Recognition of a bacterial MaoC family dehydratase by an antibody Fv

The surface this Fv covers on a bacterial MaoC family dehydratase consists mainly of three loops and the adjoining strands. One loop sets a phenylalanine among charged residues, another presents an uncharged patch with a proline and a tyrosine, and the third is polar, with an aspartate near a lysine.

Target sequence: MDLYAVGDHAEFAKTVTDFDVYGFAGIVGDFYGVHVNEEYAKKTRFERRIAQGALSVGFLATVMGYMAAKAPNPGAVSYRYDITFTAPVYMGDTVTARLVLERKDEERNTCVFAASVTNQDGKVVAQGQTYLKVL

Starting Fv: VH: EVQLVQSGAEVKKPGSSVKVSCKASGGTFGYSAISWVRQAPGQGLEWMGGIDLYTDTTNYAQKFQGRVTITADESTSTAYMELSSLRSEDTAVYYCARRPPNPAKLHIWGQGTLVTVSS VL: NFMLTQPHSVSESPGKTVTISCTRSSGSIGAASVYWYQQRPGSAPTTVIYRNNERPSGVPDRFSGSIDSSSNSASLTISGLKTEDEADYYCQSHESSTNGLVFGGGTKLTVL

Here is the predicted structure of the unmutated complex.
Amino acid sequence: MDLYAVGDHAEFAKTVTDFDVYGFAGIVGDFYGVHVNEEYAKKTRFERRIAQGALSVGFLATVMGYMAAKAPNPGAVSYRYDITFTAPVYMGDTVTARLVLERKDEERNTCVFAASVTNQDGKVVAQGQTYLKVL
Amino acid sequence: EVQLVQSGAEVKKPGSSVKVSCKASGGTFGYSAISWVRQAPGQGLEWMGGIDLYTDTTNYAQKFQGRVTITADESTSTAYMELSSLRSEDTAVYYCARRPPNPAKLHIWGQGTLVTVSS
Amino acid sequence: NFMLTQPHSVSESPGKTVTISCTRSSGSIGAASVYWYQQRPGSAPTTVIYRNNERPSGVPDRFSGSIDSSSNSASLTISGLKTEDEADYYCQSHESSTNGLVFGGGTKLTVL
Repeated sequence: MDLYAVGDHAEFAKTVTDFDVYGFAGIVGDFYGVHVNEEYAKKTRFERRIAQGALSVGFLATVMGYMAAKAPNPGAVSYRYDITFTAPVYMGDTVTARLVLERKDEERNTCVFAASVTNQDGKVVAQGQTYLKVL
Repeated sequence: EVQLVQSGAEVKKPGSSVKVSCKASGGTFGYSAISWVRQAPGQGLEWMGGIDLYTDTTNYAQKFQGRVTITADESTSTAYMELSSLRSEDTAVYYCARRPPNPAKLHIWGQGTLVTVSS
Repeated sequence: NFMLTQPHSVSESPGKTVTISCTRSSGSIGAASVYWYQQRPGSAPTTVIYRNNERPSGVPDRFSGSIDSSSNSASLTISGLKTEDEADYYCQSHESSTNGLVFGGGTKLTVL
């Protein structure tokens, strides 16, 4: 717990590609047409294919891994993601997943992070909190 | 291709309200955000507020908080901006603008609506 | 909240190059993509640059955009100036805290 200070932050950014979305579909089984079928997606209010919302949570999990790596033996584990999706993510969007440590619960050995995923225009596409248990 | 068609020019007295419409033609708004931007004579562009159709939330510039109301009717693909307690300095051209869901397409602007506030 | 500051006016001769700056007052210019709009008198704005340096279809390649993190600014550069380039130019960024748009004050370009 002492290696974590309120205000600690980290981020991860990448451009979301067809490879990312189709690869994620292959791993988790989310082949809903709005993600993988352009002709289907064209007829929706999204107007073209969008990434799975869970992919953005995956990018937040990458940043949680950065935070967990700071913990001394025996390490740390995430146990809660509380995330709201606030805009669609399209192929070609560059997203930045960011965590900022907003409070520590010393009694429970828990770090609570403010979580956000923003796109290249600065628009928030996902936000909420993540919870890391220091073991 | 979607075009934004705004309601016609209006002349208003101080203290009254105006409601400007912005209709999508050739398509729908989808899940875009609709922003309202005004331009006083000889002045720059000023953001007033907007509505996000993905989250169904509105946001207003602090200067206009309490005087502006932005709504949308998705069934008719029409957005509205109502400005109350009009003053002479509210004389301006009012634009709606849409950011399409496709990031390769750009902000689409309506033609503008002149609102003149005079006694 | 941040502001975008542009020079009030710039002028240059046909065939020359002009650069219009857009300086962000707080936070990084790179935190949100910068858009550039051209507005001719009596007309609605039209986009000439999106996402810092990209041109819409139909915009000549003599229009270019760039970002300079050291000066915390964006620039619109117009080479080979033509008389039809005479217009007002605005930069714009998104502000995530308000989910709103921030416009620069605008720059009047005169081609003499």

Every structure and outcome here is computed rather than measured, by predicting each complex and assessing its interface. Numbering runs sequentially along each chain. Binder residues carry the prefix VH or VL, and unprefixed residues belong to the target.

In the starting complex, VH lies over R45 to R48 and T86 to Y90, while VL covers Q120 to K123. Each mutant is made from, and compared with, the best design so far, called the incumbent.

The mutant combining VH G30->D in CDR-H1 with VH D52->Q in CDR-H2 is predicted to bind worse than the starting Fv. Originally, the backbone of VH G30 hydrogen bonds to R45, and VH D52 forms a salt bridge with K123. The mutant cannot be placed reliably on the target. Losing either glycine's flexibility or aspartate's charge could be responsible.

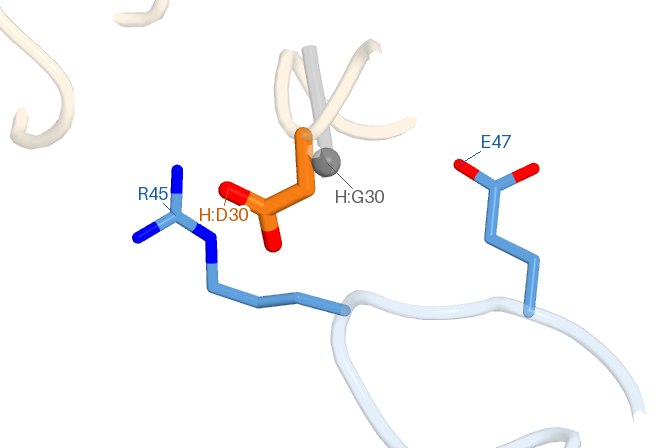
VH G30->D near target R45 and E47, with the mutant laid onto the earlier design's pose, the old side chain gray, the new one orange and target residues blue. Throughout, dashed lines are the polar contacts of just the one model drawn; the text follows the consensus of the predictions, so the two can differ.

Pairing VH P101->L in CDR-H3 with VL S33->N in CDR-L1 is expected to reduce affinity. VH P101 rests against E47 and Y90, while VL S33 hydrogen bonds to the backbone of Q120 and lies against D121. The new contacts are uncertain, but leucine may loosen a loop that proline holds in shape, or asparagine may crowd a close backbone approach.

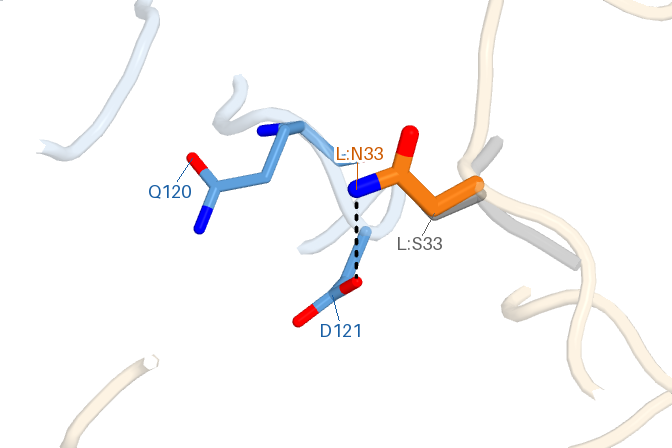
VL S33->N beside target Q120 and D121.

The single replacement VH Y31->D in CDR-H1 is predicted to be damaging. The tyrosine lies against R45 and F46 and shares a main-chain hydrogen bond with R45. No dependable binding mode emerges with aspartate, which suggests that a short acid cannot stand in for the broad ring, even beside an arginine.

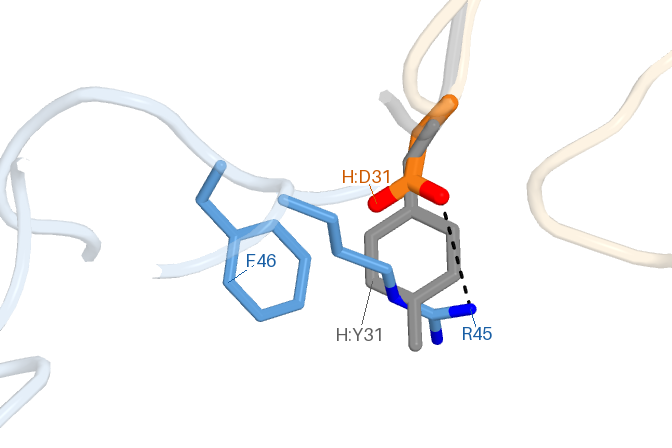
VH Y31->D beside target R45 and F46.

With VL H94->L in CDR-L3, the Fv is predicted to bind far better. Histidine packs against K123, whereas leucine meets both K123 and G122. Lysine has a long hydrocarbon stem beneath its charge, and an aliphatic partner probably suits that stem better than a polar ring does. This mutant becomes the incumbent.

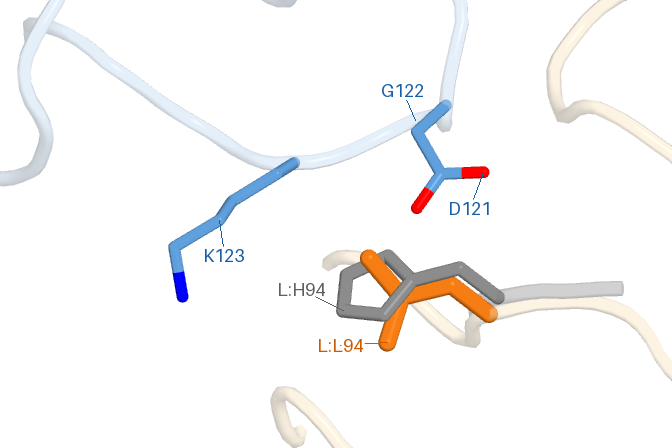
VL H94->L with target D121, G122 and K123.

VL A31->R in CDR-L1 is expected to enhance affinity. Alanine only grazes G122, but arginine reaches a strand and forms a salt bridge with E11, which apparently outweighs the nearby positive charge of target R98. Elsewhere, VH N102 settles against R48 and VH K105 gains a salt bridge with E47. The replacement is carried forward alongside VL L94.

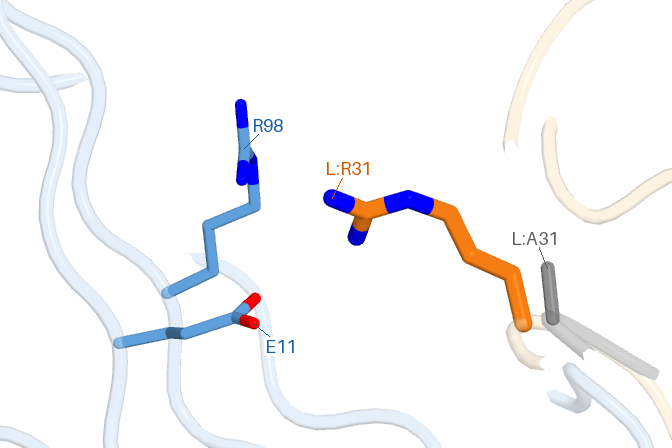
VL A31->R with target E11 and R98.

In CDR-H2, VH T55->Q is predicted to be severely damaging. Both threonine and glutamine lie against T86, so the contacts do not explain the loss. Possibly the compact, branched threonine supports the loop in a way that flexible glutamine cannot.

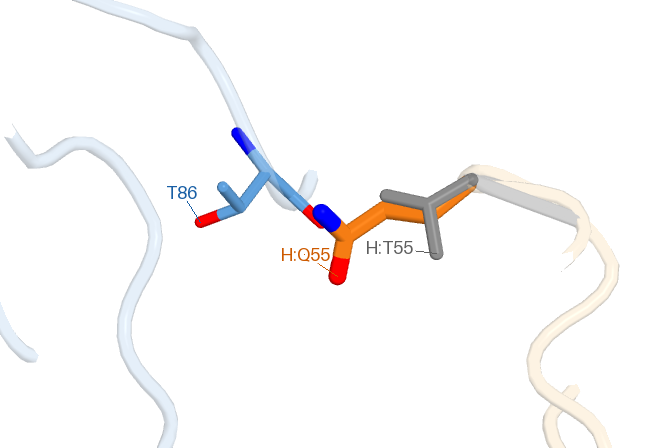
VH T55->Q beside target T86.

The mutant VH D52->T is predicted to bind far worse. The salt bridge to K123 disappears, and threonine finds no lasting contact with the target. With nothing else replaced, the result points to this charge pair as an important support of the interface.

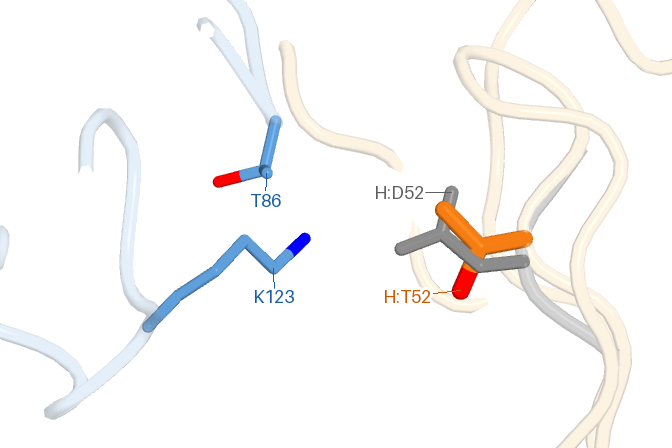
VH D52->T with target T86 and K123.

Together, VH Y54->F in CDR-H2 and VL R31->A are expected to hurt. Phenylalanine keeps the tyrosine's seat on F46, T86, A87 and P88, and VH P103 gains contact with D93. Alanine, however, gives up the salt bridge to E11 and merely brushes Q120, D121 and G122. The earlier benefit of VL R31 alone makes its removal the likelier cause.

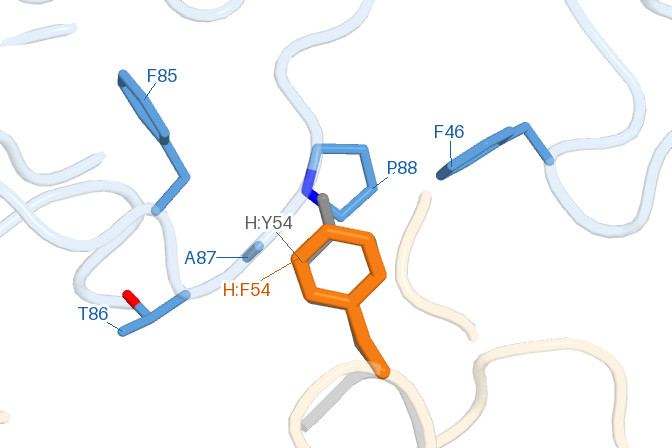
VH Y54->F among target F46, F85, T86, A87 and P88.

Combining VH K105->L in CDR-H3 with VL A32->P in CDR-L1 is expected to reduce affinity sharply. In the incumbent, VH K105 pairs with E47, and VL A32 skims Q120, D121 and G122. The mutant's position on the target is unresolved. Leucine cannot form the salt bridge, and proline might distort the backbone next to VL S33, but the two effects cannot be separated.

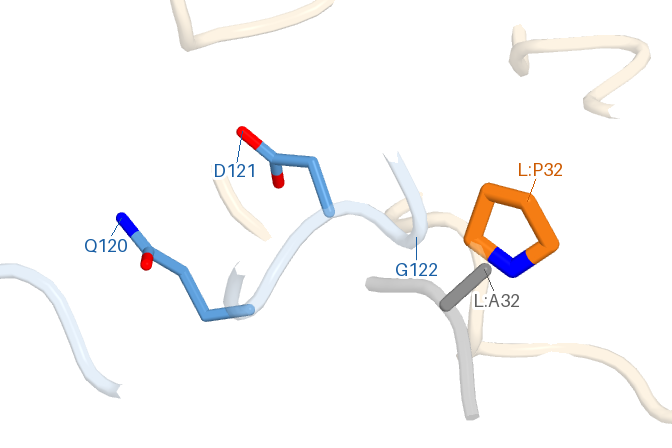
VL A32->P beside target Q120, D121 and G122.

A mutant carrying VH Y31->D and VH Y54->M is predicted to bind far worse. Both tyrosines meet F46, the first also covering R45 and the second T86 to P88. The model offers no trustworthy arrangement without them, plausibly because the rings supply much of the packing on the VH side.

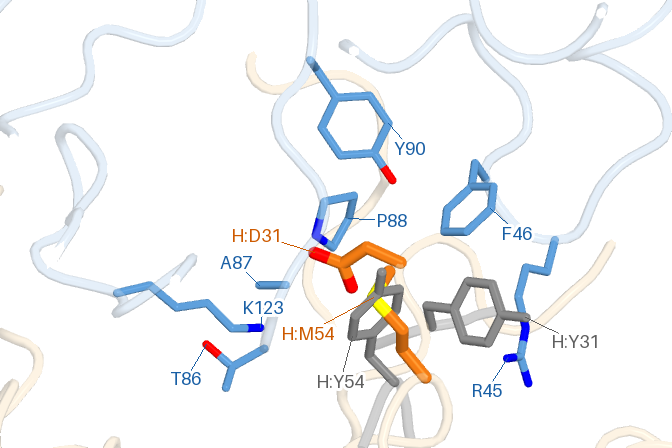
VH Y54->M and VH Y31->D with target R45, F46, T86, A87, P88, Y90 and K123.

The pair VH Y31->E and VH D52->E is predicted to be highly damaging. These positions normally cover R45 and F46 and pair with K123, respectively, but the mutant's contacts cannot be assigned with confidence. One replacement removes a ring, while the other keeps its charge but may carry it too far for a good salt bridge. Either could contribute.

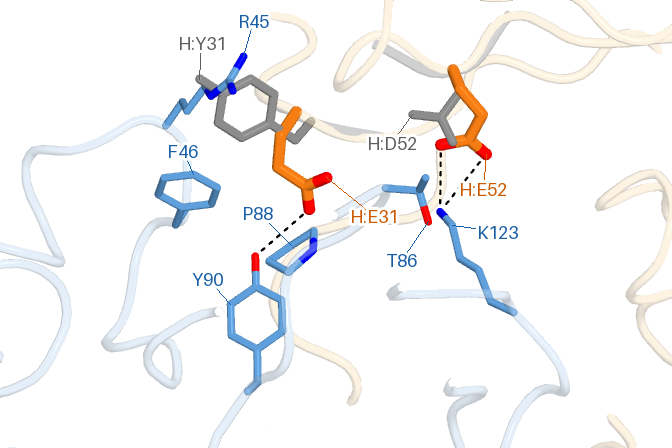
VH Y31->E and VH D52->E with target R45, F46, T86, P88, Y90 and K123.

VH P103->S in CDR-H3, together with VL L94->H, is expected to hurt greatly. The proline's packing against Y90 gives way to a serine hydrogen bond with D121. Histidine leaves the leucine's contact with K123, instead lying against D121 and hydrogen bonding to its backbone. VH N102 trades R48 for a hydrogen bond to D93, VH R98 takes over E47 from VH K105, and VH Y31 regains its main-chain bond to R45. The new polar contacts apparently do not repay the lost packing. Undoing the favorable VL leucine probably explains at least part of the decline.

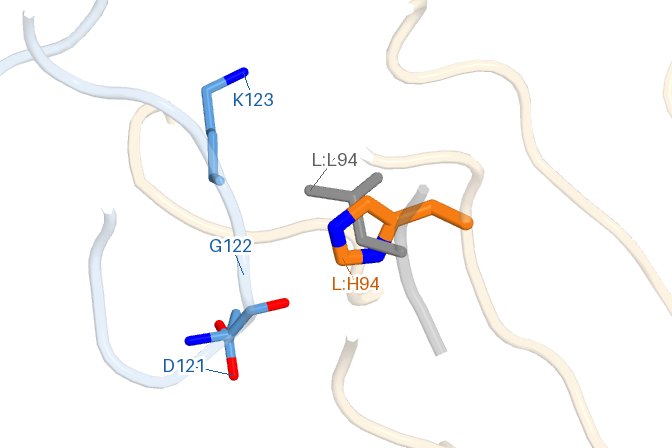
VL L94->H with target D121, G122 and K123.

The combination of VH A33->T in CDR-H1 and VL E54->K in CDR-L2 is predicted to be advantageous. Neither original residue holds a steady contact. The threonine just reaches K123, and the lysine stays clear of the target, so direct contacts say little about the gain. Loop support or overall charge may matter, though neither replacement can be credited alone. Both pass into the new incumbent.

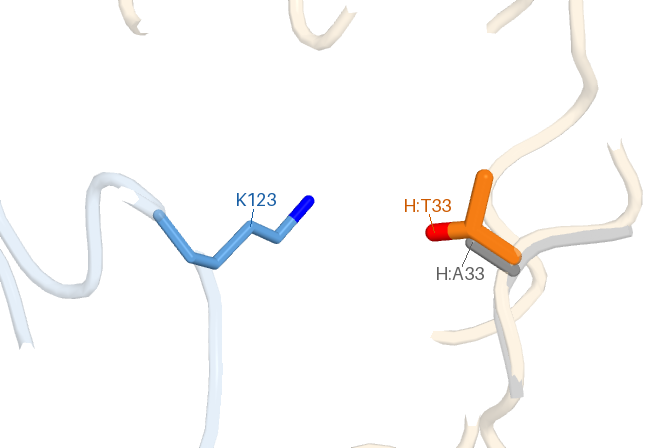
VH A33->T near target K123.

On this background, VH Y31->E is predicted to bind far worse. Glutamate still lies against R45 and F46 and even adds a salt bridge with R45, while VL L94 loses a contact with D121. An ion pair seems to be poor compensation for an aromatic surface, perhaps because a carboxylate must shed water to sit beside F46.

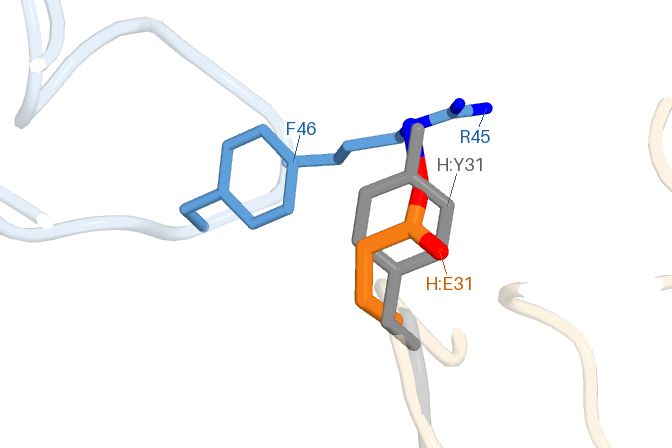
VH Y31->E beside target R45 and F46.

VH Y31->N with VH N102->S in CDR-H3 is expected to reduce affinity. VH N31 still meets R45 and F46, though with a smaller side chain. VH S102 keeps the contact with Y90 but drops R48, and the bridge from VH K105 to E47 is lost. The cost may lie in the missing ring, a looser hold by CDR-H3, or both.

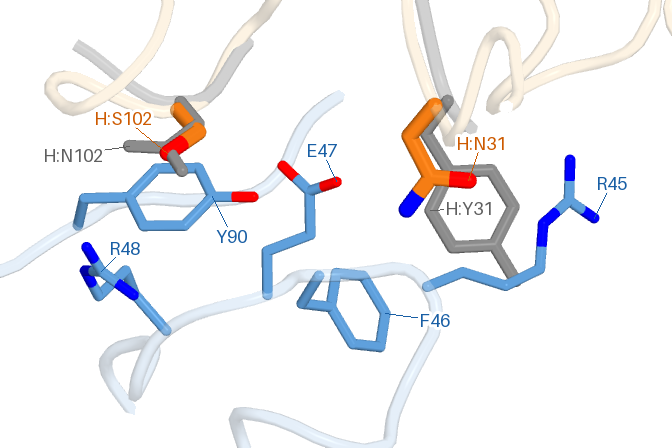
VH N102->S and VH Y31->N with target R45, F46, E47, R48 and Y90.

By itself, VH Y54->F is predicted to be tolerated, with essentially no change. Either ring sits on F46, T86, A87 and P88, so the hydroxyl appears dispensable. This supports assigning the loss in the earlier phenylalanine mutant to VL R31->A. The incumbent keeps its tyrosine.

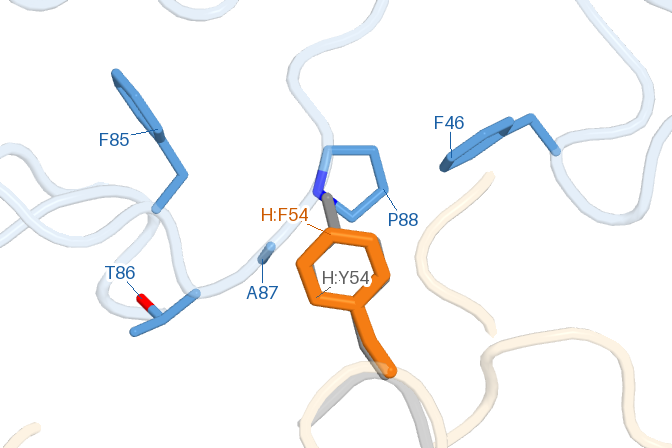
VH Y54->F among target F46, F85, T86, A87 and P88.

VL R51->T in CDR-L2 is expected to leave affinity about the same. Arginine lies along Q120 and forms a salt bridge with D121, whereas threonine scarcely reaches either. The bridge may add little because D121 has other polar partners, or because the attraction only offsets the cost of desolvation. The arginine stays.

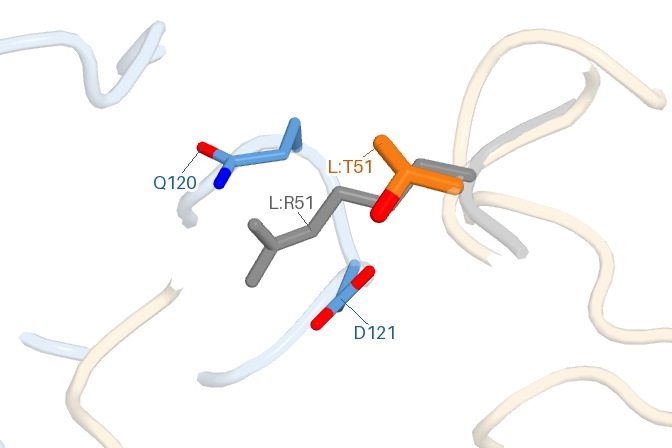
VL R51->T beside target Q120 and D121.

The best design of the series carries VL H94->L, VL A31->R, VH A33->T and VL E54->K. It is predicted to bind far better than the starting Fv, and its interface is modelled with confidence.

Best Fv: VH: EVQLVQSGAEVKKPGSSVKVSCKASGGTFGYSTISWVRQAPGQGLEWMGGIDLYTDTTNYAQKFQGRVTITADESTSTAYMELSSLRSEDTAVYYCARRPPNPAKLHIWGQGTLVTVSS VL: NFMLTQPHSVSESPGKTVTISCTRSSGSIGRASVYWYQQRPGSAPTTVIYRNNKRPSGVPDRFSGSIDSSSNSASLTISGLKTEDEADYYCQSLESSTNGLVFGGGTKLTVL

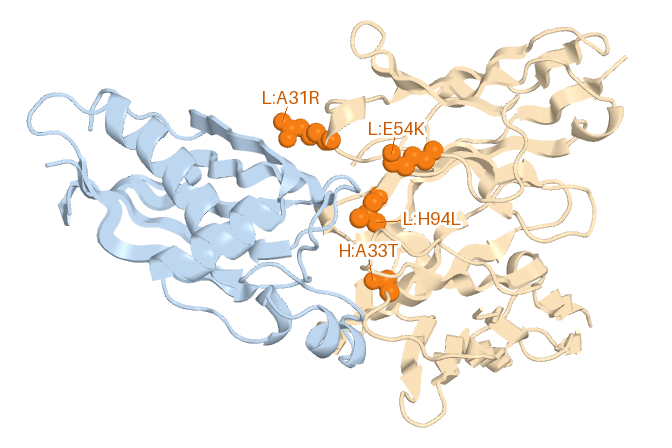
The whole final complex, with the target pale blue, the binder pale orange and side chains that differ from the start shown as orange spheres.

Against this target, the predictions favor engaging K123 in two ways, with aspartate at VH 52 for its charge and leucine at VL 94 for nonpolar packing. Around F46 they favor aromatic rings: tyrosine at VH 31, and tyrosine or phenylalanine at VH 54. Threonine is preferred to glutamine at VH 55 beside T86, and arginine at VL 31 supplies the reach and charge to meet E11. VH T33 and VL K54 are favored as a pair, while VL 51 can do without its salt bridge.

More tentatively, since the evidence comes from double mutants, the predictions favor keeping VH P101, VH N102 and VH P103 over Y90, VH K105 opposite E47, and the small VL A32 and VL S33 against the Q120 loop. They argue against acidic residues at VH 31, against removing the charge at VH 52, and against giving up close packing merely to add a hydrogen bond or salt bridge.